The surface covered by this nanobody is a patch of beta strands and adjoining loops on a bacterial protein, the sulfur carrier subunit of molybdopterin synthase.

Target sequence: MMSKIRTTIKFFASMKDAIGERERTVLLPEGSNVDYILKDLKNQYPKLAKMIDCSFIALNEEYALKHTLLKEGDSLAIIPPVSGG

Starting nanobody: QVQLVESGGGLVQAGGSLRLSCAVSGRTSSIVSVGWFRQAPGKEREFVAGIGWRGGSTYVADSAKGRFTISRDNAKNSVYLQMDSLKPEDTALYYCAALRIRRDDDGDEEDALVYWGQGTQVTVSS

Folding the sequences together gives this model.
């Protein structure tokens, strides 16, 4: 029980449209990082792999590293490139 | 609409320094974070550093820790990347990006958008 953490994944723009969800709450093993979520999503949605790789990733509304460890209650946003070039 | 203009790139010898600037203009009130990304030829775009727009944390990628520093000047609506101890591996096109998040009047919906600049070239010679 204490070895799991809850994280909310938020999907925006074309990512939201492709997955059909605005957000998803997941239970993850303690010690999971941002890359764990990204890899899991690419496995679920192989056709979105490029979109996910090119997306802006924000943790709690700040830029995030792929190696950043997740903690209880974290919010991860996946925002595909849709403007600005 | 938000515009980002990068400047400060150029050619520099290894071990040298450059300071990149990102001027943010337009409707900046809903910007929450600004960051720097880079893309070297034949490689994927990668995160370099980020900073909260009205405070908050700074983040620096492992490849740049101890060498690069991100800072903000709110009076000039600008974000800076100070790059010291430059290496040939730092050669890339450097992009500024601004994350906008806005909630509607209901408070139930979030709208997020990333604005990207056109980039500024940094070339580090050995």
């Amino acid at each position: 029980m204490m070895s799991k953490i809850r994280t909310t994944i938020k999907f925006f723009a074309s990512m939201k449209d492709a997955i059909g969800e605005r957000e998803r709450t997941v239970l993850l093993p303690e010690g999971s990082n941002v890359d764990y979520i990204l890899k899991d999503l690419k496995n679920q949605y192989p056709k979105l792999a490029k979109m996910i790789d090119c997306s802006f990733i924000a943790l709690n509304e700040e830029y995030a590293l792929k190696h950043t460890l997740l903690k209880e209650g974290d919010s991860l946003a996946i925002i595909p490139p849709v403007s600005g070039g | 609409q938000v515009q980002l203009v990068e400047s400060g790139g150029g050619l520099v010898q290894a071990g040298g320094s450059l300071r990149l600037s990102c001027a943010v203009s337009g409707r900046t009130s809903s910007i929450v974070s600004v960051g720097w990304f880079r893309q070297a030829p034949g490689k994927e775009r990668e995160f370099v550093a980020g900073i909260g727009w009205r405070g908050g944390s700074t983040y620096v990628a492992d490849s740049a820790k101890g060498r690069f520093t991100i800072s903000r000047d709110n009076a000039k609506n600008s974000v800076y990347l100070q790059m010291d101890s430059l290496k040939p591996e730092d050669t890339a096109l450097y992009y500024c990006a601004a994350l906008r998040i806005r909630r509607d009047d209901d408070g139930d919906e979030e709208d997020a958008l990333v604005y990207w600049g056109q980039g500024t070239q940094v070339t580090v010679s050995s």

All structures and binding changes here come from computational prediction, not from experiment. Residues are numbered sequentially along each chain, without an antibody scheme. Every swap is in the binder, and each mutant is built on and compared with the incumbent, the best design so far.

How does Ser33 to Ala affect the binder's recognition of the target?

Result: Predicted recognition improves greatly. The starting design has no reliable placement, whereas the mutant settles with Ala33, in CDR1, against target Phe56 and Tyr63. Removing the hydroxyl probably makes the side chain easier to bury beside these aromatic rings. This mutant becomes the incumbent.

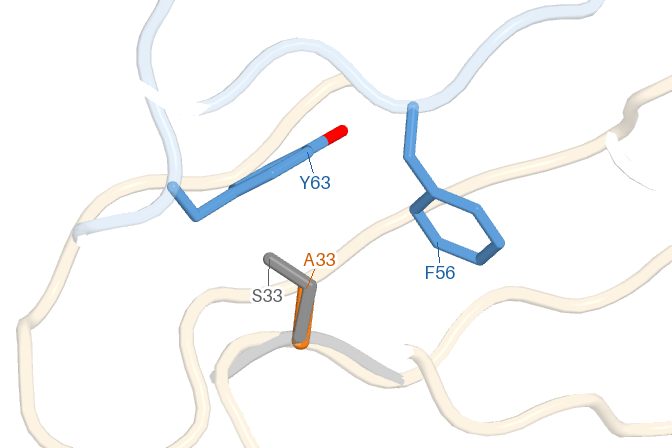
Ser33 to Ala beside target Phe56 and Tyr63, with the old binder laid onto the new pose, the old side chain gray, the new one orange and target residues blue. Here and below, any dashes link polar atoms that lie close in one sampled model; only those that persist from model to model count as bonds in the text.

Would one anticipate weaker binding from Leu99 to Ser together with Ala112 to Leu?

Result: Yes, far weaker binding is predicted. In the incumbent's CDR3, Leu99 lies against target Phe56 and Ile79, and Ala112 against target Phe12 and Ile79. The mutant cannot be placed reliably. Serine may give up hydrophobic contact and leucine may crowd a small space, but the two effects cannot be separated.

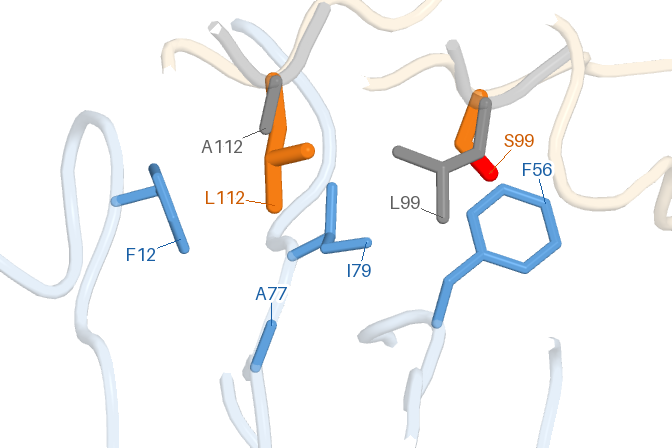
Ala112 to Leu and Leu99 to Ser, with target Phe12, Phe56 and Ile79.

Would a mutant with Tyr59 to Ala, Ile101 to Leu, Leu113 to Asp and Val114 to Gly bind more weakly or more strongly?

Result: Much more weakly, the prediction says, and no convincing complex forms. Beforehand, Val114 rests on target Phe56, Ile101 meets target Glu61, and Tyr59 grazes target Tyr63 and Leu65. Leu113 has no steady partner. Lost nonpolar surface is a plausible cause, though no single swap can be blamed.

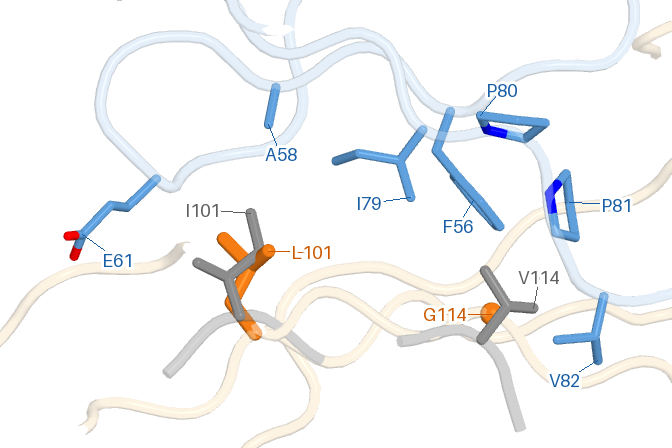
Val114 to Gly and Ile101 to Leu, with target Phe56, Glu61 and Ile79.

If Ala33 to Ile, Gly52 to Asp, Arg54 to Lys and Glu110 to Tyr went into the binder, would the complex be more or less stable?

Result: Far less stable, as modelled, with no settled pose. The swaps remove the salt bridge from Glu110 to target Lys10 and enlarge the residue facing target Phe56 and Tyr63. In CDR2, Gly52 and Arg54 only brush target Tyr63 and Glu62, respectively. Crowding and the lost charge pair could both contribute.

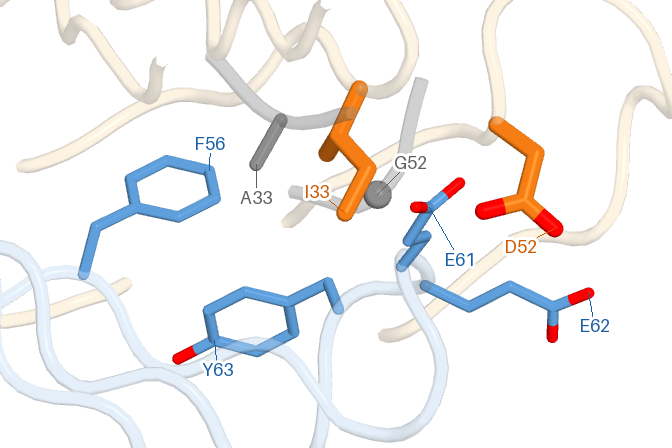
Ala33 to Ile and Gly52 to Asp, with target Phe56, Glu62 and Tyr63.

What do Leu99 to Val and Leu113 to Pro do to recognition?

Result: Recognition is predicted to improve. Val99 keeps the contacts with target Phe56 and Ile79, and position 113 still has no steady partner. Elsewhere, Ile101 gains packing against target Ile79, while Val32 eases away from target Tyr63 and Val114 from target Phe56. The shorter side chain or the stiffer proline may reseat CDR3. Both swaps join Ala33 in the incumbent.

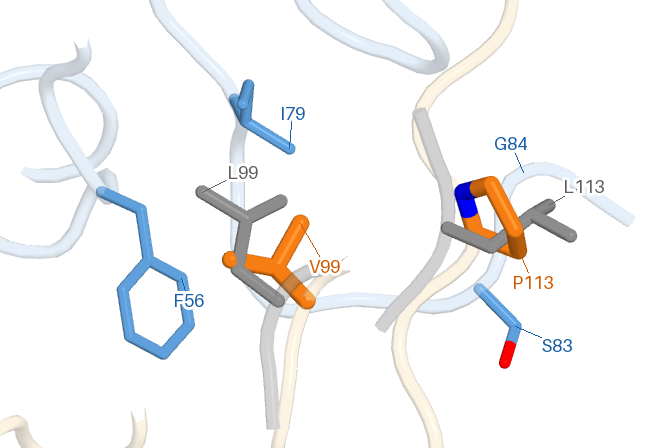
Leu99 to Val and Leu113 to Pro, with target Phe56, Ile79, Ser83 and Gly84.

Should one expect Gly52 to Gln, Thr58 to Tyr, Arg103 to Lys and Glu109 to Lys to weaken binding?

Result: Yes, much weaker binding is expected, and the pose becomes uncertain. Gly52 and Thr58 lightly touch target Tyr63 and Leu65, respectively, so larger residues may not fit. Arg103 forms a salt bridge with target Glu61 while lying near the like charge of target Lys10, an arrangement the shorter lysine might not reproduce. Glu109 has no lasting contact to lose.

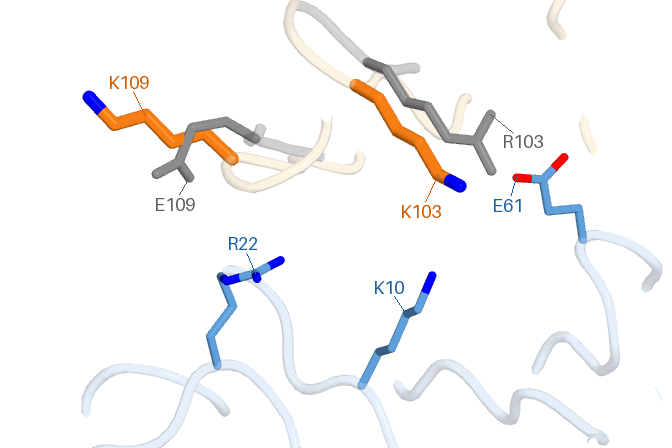
Arg103 to Lys and Glu109 to Lys, with target Lys10, Arg22 and Glu61.

Would Gly52 to Arg with Val99 to Leu make binding weaker or stronger?

Result: Far weaker, by prediction, with no dependable placement. Val99 sits against target Phe56 and Ile79, but leucine has already filled that place in an earlier incumbent. Suspicion therefore falls more on Arg52, which puts a long, charged side chain where glycine just reaches target Tyr63.

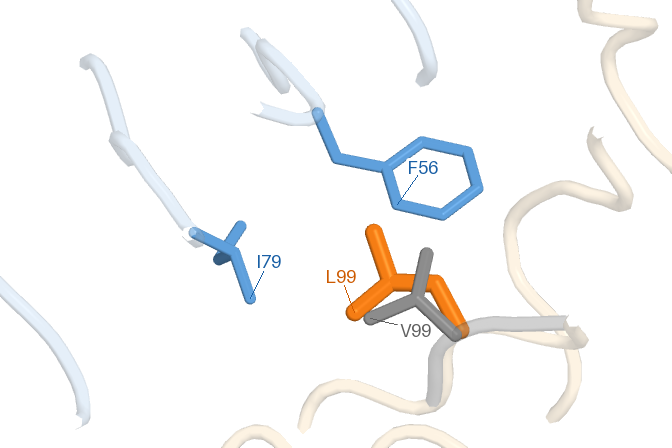
Val99 to Leu, with target Phe56 and Ile79.

With Gly35 to Asp, Gly52 to Asp, Tyr59 to Trp and Asp111 to Glu, would the complex gain or lose stability?

Result: It is predicted to lose a great deal, and no clear pose remains. All the original contacts are light: Gly35 with target Phe56, Gly52 with target Tyr63, Tyr59 with target Tyr63, Leu65 and Lys66, and Asp111 with target Phe12. Every swap adds bulk, and burying new carboxylates beside aromatic rings may be especially costly.

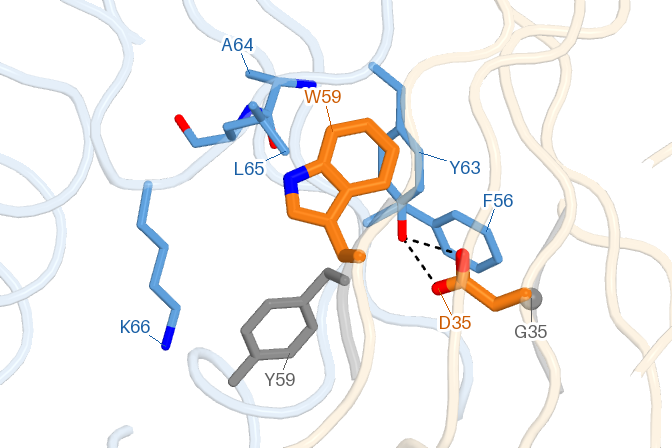
Tyr59 to Trp and Gly35 to Asp, with target Phe56, Tyr63, Leu65 and Lys66.

How does recognition respond to Arg102 to Tyr and Gly107 to Asp?

Result: Predicted recognition looks essentially the same. Neither CDR3 position holds a steady contact before or after, which probably explains why such large changes in chemistry are tolerated. The incumbent stays.

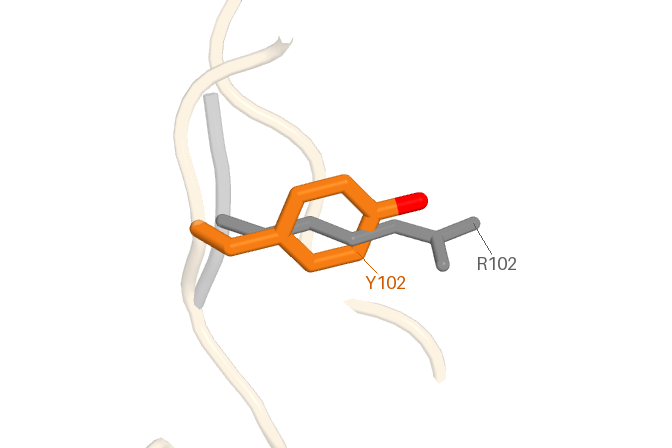
Arg102 to Tyr, with no target residue near enough to draw.

Would one anticipate the Val32 to Lys mutant binding less well than the incumbent?

Result: Yes, a large loss is predicted. Val32, in CDR1, lies against target Glu61 and Glu62. Lysine might seem a natural partner for those acids, yet the mutant finds no reliable pose. The site may need valine's compact shape more than an opposite charge.

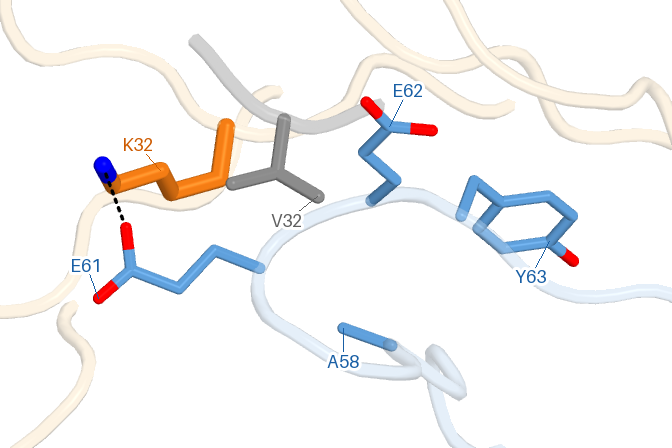
Val32 to Lys, with target Glu61, Glu62 and Tyr63.

Would Glu109 to Lys with Val114 to Gln give weaker or stronger binding?

Result: Probably neither; predicted binding is roughly equal. Val114 skims target Phe56, Ile79, Pro80 and Pro81. Gln114 hydrogen-bonds to the backbone of target Pro80 and Val82 and rests against target Pro81 and Val82. These bonds may only repay the cost of taking an amide out of water. Position 109 remains without a steady partner, and neither swap is kept.

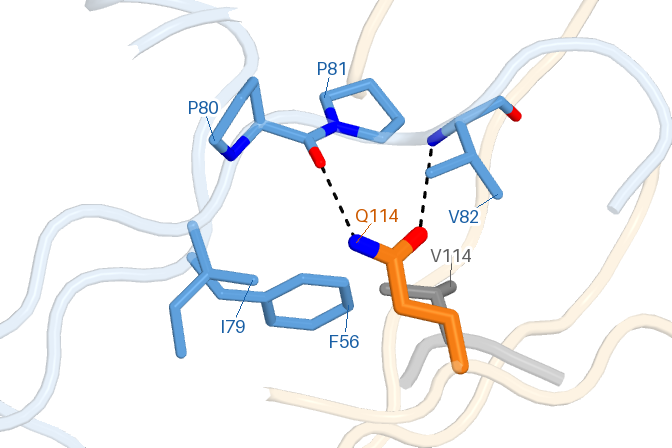
Val114 to Gln, with target Phe56, Ile79, Pro80, Pro81 and Val82.

If Tyr59 to Leu, Val99 to Leu, Ile101 to Met and Ala112 to Leu went in, would the complex be more or less stable?

Result: Much less stable in the prediction, with no trustworthy placement. In the incumbent, Val99, Ile101 and Ala112 gather around target Ile79 and also reach target Phe56, Glu61 and Phe12, respectively. Tyr59 grazes the loop around target Leu65. All the replacements are hydrophobic, so shape is the likelier problem. Leu112 is a recurring suspect, though it is not tested alone.

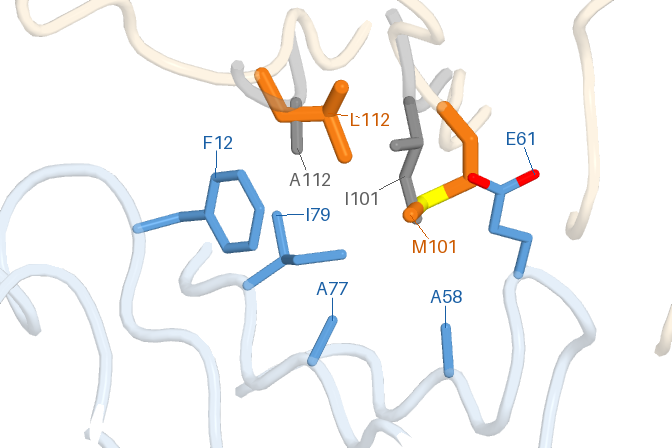
Ile101 to Met and Ala112 to Leu, with target Phe12, Glu61 and Ile79.

What is the effect on recognition of Ala33 to Tyr, Val99 to Leu, Arg102 to Tyr and Pro113 to Phe?

Result: Predicted recognition improves, and the binder shifts. Where Ala33 meets target Phe56 and Tyr63, Tyr33 lies against target Glu62 and Tyr63. Leu99 keeps target Phe56 but trades target Ile79 for Glu61. Phe113 gains a light touch on target Ile79, and position 102 still has no steady contact.

In the new pose, the binder's framework residues Phe37 and Phe47 engage target Tyr63, and Phe47 also meets target Leu65. Packing is lost between Val32 and target Glu62, Phe37 and target Pro81, and Ser57 and target Leu65. The aromatic cluster around target Tyr63 may explain the gain, but the credit belongs to the combination. All four swaps pass into the incumbent.

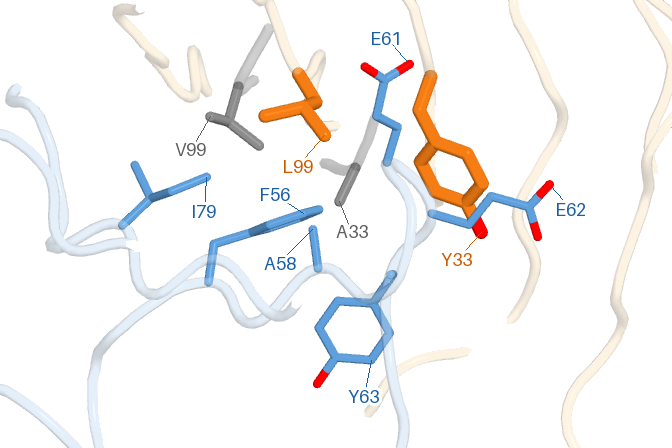
Val99 to Leu and Ala33 to Tyr, with target Phe56, Glu61, Glu62, Tyr63 and Ile79.

Is weaker binding to be expected from Tyr33 to Ser, Tyr102 to Arg, Glu109 to Asp and Phe113 to Leu?

Result: Yes, far weaker binding is predicted. This mutant is the starting sequence apart from Asp109, and it likewise lacks a reliable pose. Losing the ring that meets target Glu62 and Tyr63 plausibly matters more than altering the faint contacts of Glu109 with target Arg22 and Phe113 with target Ile79.

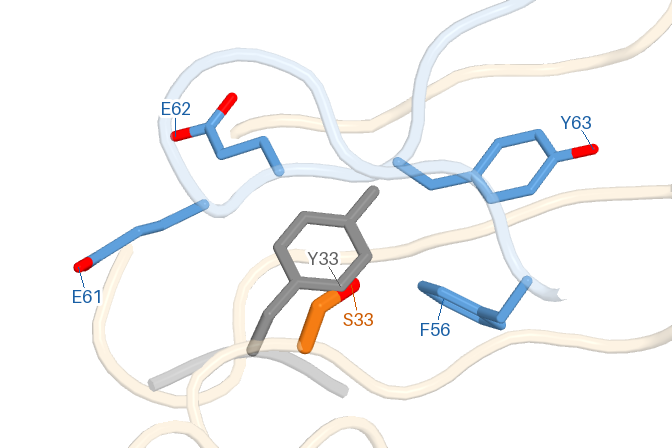
Tyr33 to Ser, with target Phe56, Glu62 and Tyr63.

Would a mutant carrying Tyr33 to Leu, Ser57 to Arg, Asp108 to Glu and Ala112 to Leu bind more weakly or more strongly?

Result: Much more weakly, as computed, and its placement is unresolved. Each swap alters a contact: Tyr33 with target Glu62 and Tyr63, the Ser57 hydrogen bond to target Glu62, a backbone hydrogen bond between Asp108 and target Arg22, and Ala112 with target Phe12 and Ile79. Any of them could contribute.

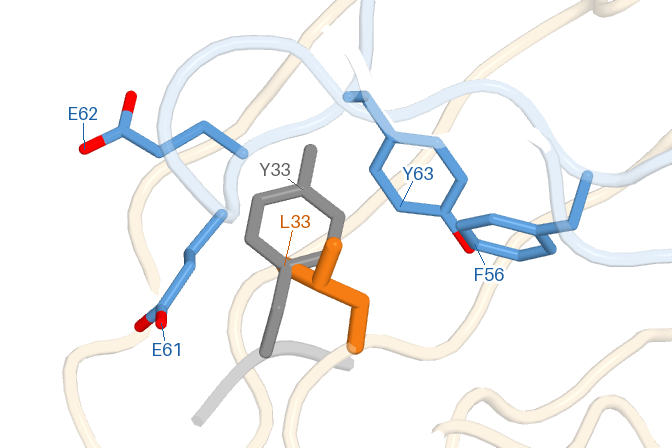
Tyr33 to Leu, with target Phe56, Glu62 and Tyr63.

Would Ser57 to Tyr and Asp111 to Ser leave the complex more or less stable?

Result: Far less stable, as modelled, with no convincing pose. Ser57, in CDR2, hydrogen-bonds to target Glu62, while Asp111 only brushes target Phe12. Tyrosine carries its hydroxyl much farther from the backbone and probably cannot make the same bond, although an effect of Ser111 on CDR3 cannot be excluded.

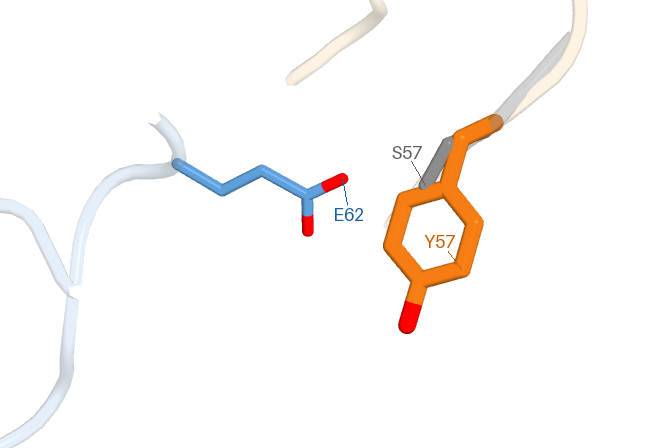
Ser57 to Tyr beside target Glu62, with the mutant laid onto the earlier design's pose.

How does Tyr33 to Ile change recognition of the target?

Result: Predicted recognition suffers greatly. The binder still docks but shifts, with Ile33 against target Phe56, Ala58 and Tyr63 and no longer against target Glu62. Ser57 loses its hydrogen bond to that glutamate, Tyr59 moves from target Leu65 to Tyr63, and Leu99 from target Glu61 to Ile79. Glu110 also comes near the like charge of target Glu61. This lone swap suggests that the tyrosine holds a pose that suits the surrounding polar contacts. The incumbent stays.

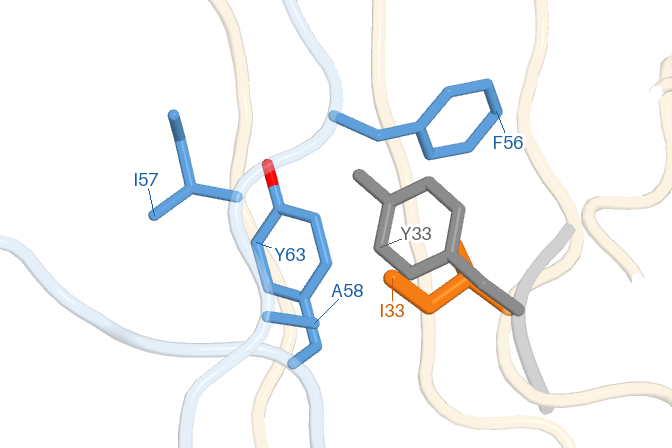
Tyr33 to Ile, with target Phe56, Ala58 and Tyr63 and the old binder laid onto the new pose.

The best design overall differs from the start by Ser33 to Tyr, Arg102 to Tyr and Leu113 to Phe, with position 99 back at leucine. It is predicted to bind far better than the start, with moderate confidence in the modelled interface.

Final nanobody: QVQLVESGGGLVQAGGSLRLSCAVSGRTSSIVYVGWFRQAPGKEREFVAGIGWRGGSTYVADSAKGRFTISRDNAKNSVYLQMDSLKPEDTALYYCAALRIYRDDDGDEEDAFVYWGQGTQVTVSS

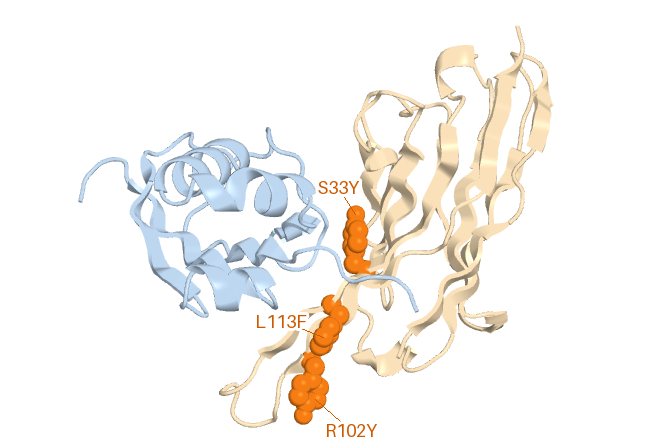
The whole final complex, with the target pale blue, the binder pale orange and the side chains that differ from the start as orange spheres.

Against this target, the predictions favor closely fitted nonpolar side chains over the strand residues Phe12, Phe56 and Ile79, supplied by binder Leu99, Ala112 and Val114. Valine also serves at 99 in the earlier pose, where glutamine is tolerated at 114. Around target Tyr63 and Leu65 they favor aromatic rings: binder Tyr33, Phe37, Phe47 and Tyr59. Alanine works at 33 in the earlier pose, whereas serine and isoleucine each fare much worse in a direct comparison.

The favored polar contacts pair binder Ser57 with target Glu62, Arg103 with target Glu61, Glu110 with target Lys10, and Asp108, through a backbone hydrogen bond, with target Arg22. Binder Ile101 adds packing against target Glu61.

The predictions argue against lysine at binder position 32. They also disfavor enlarging Gly52, Ser57 or Ala112, though less certainly, because those swaps only ever appear alongside others.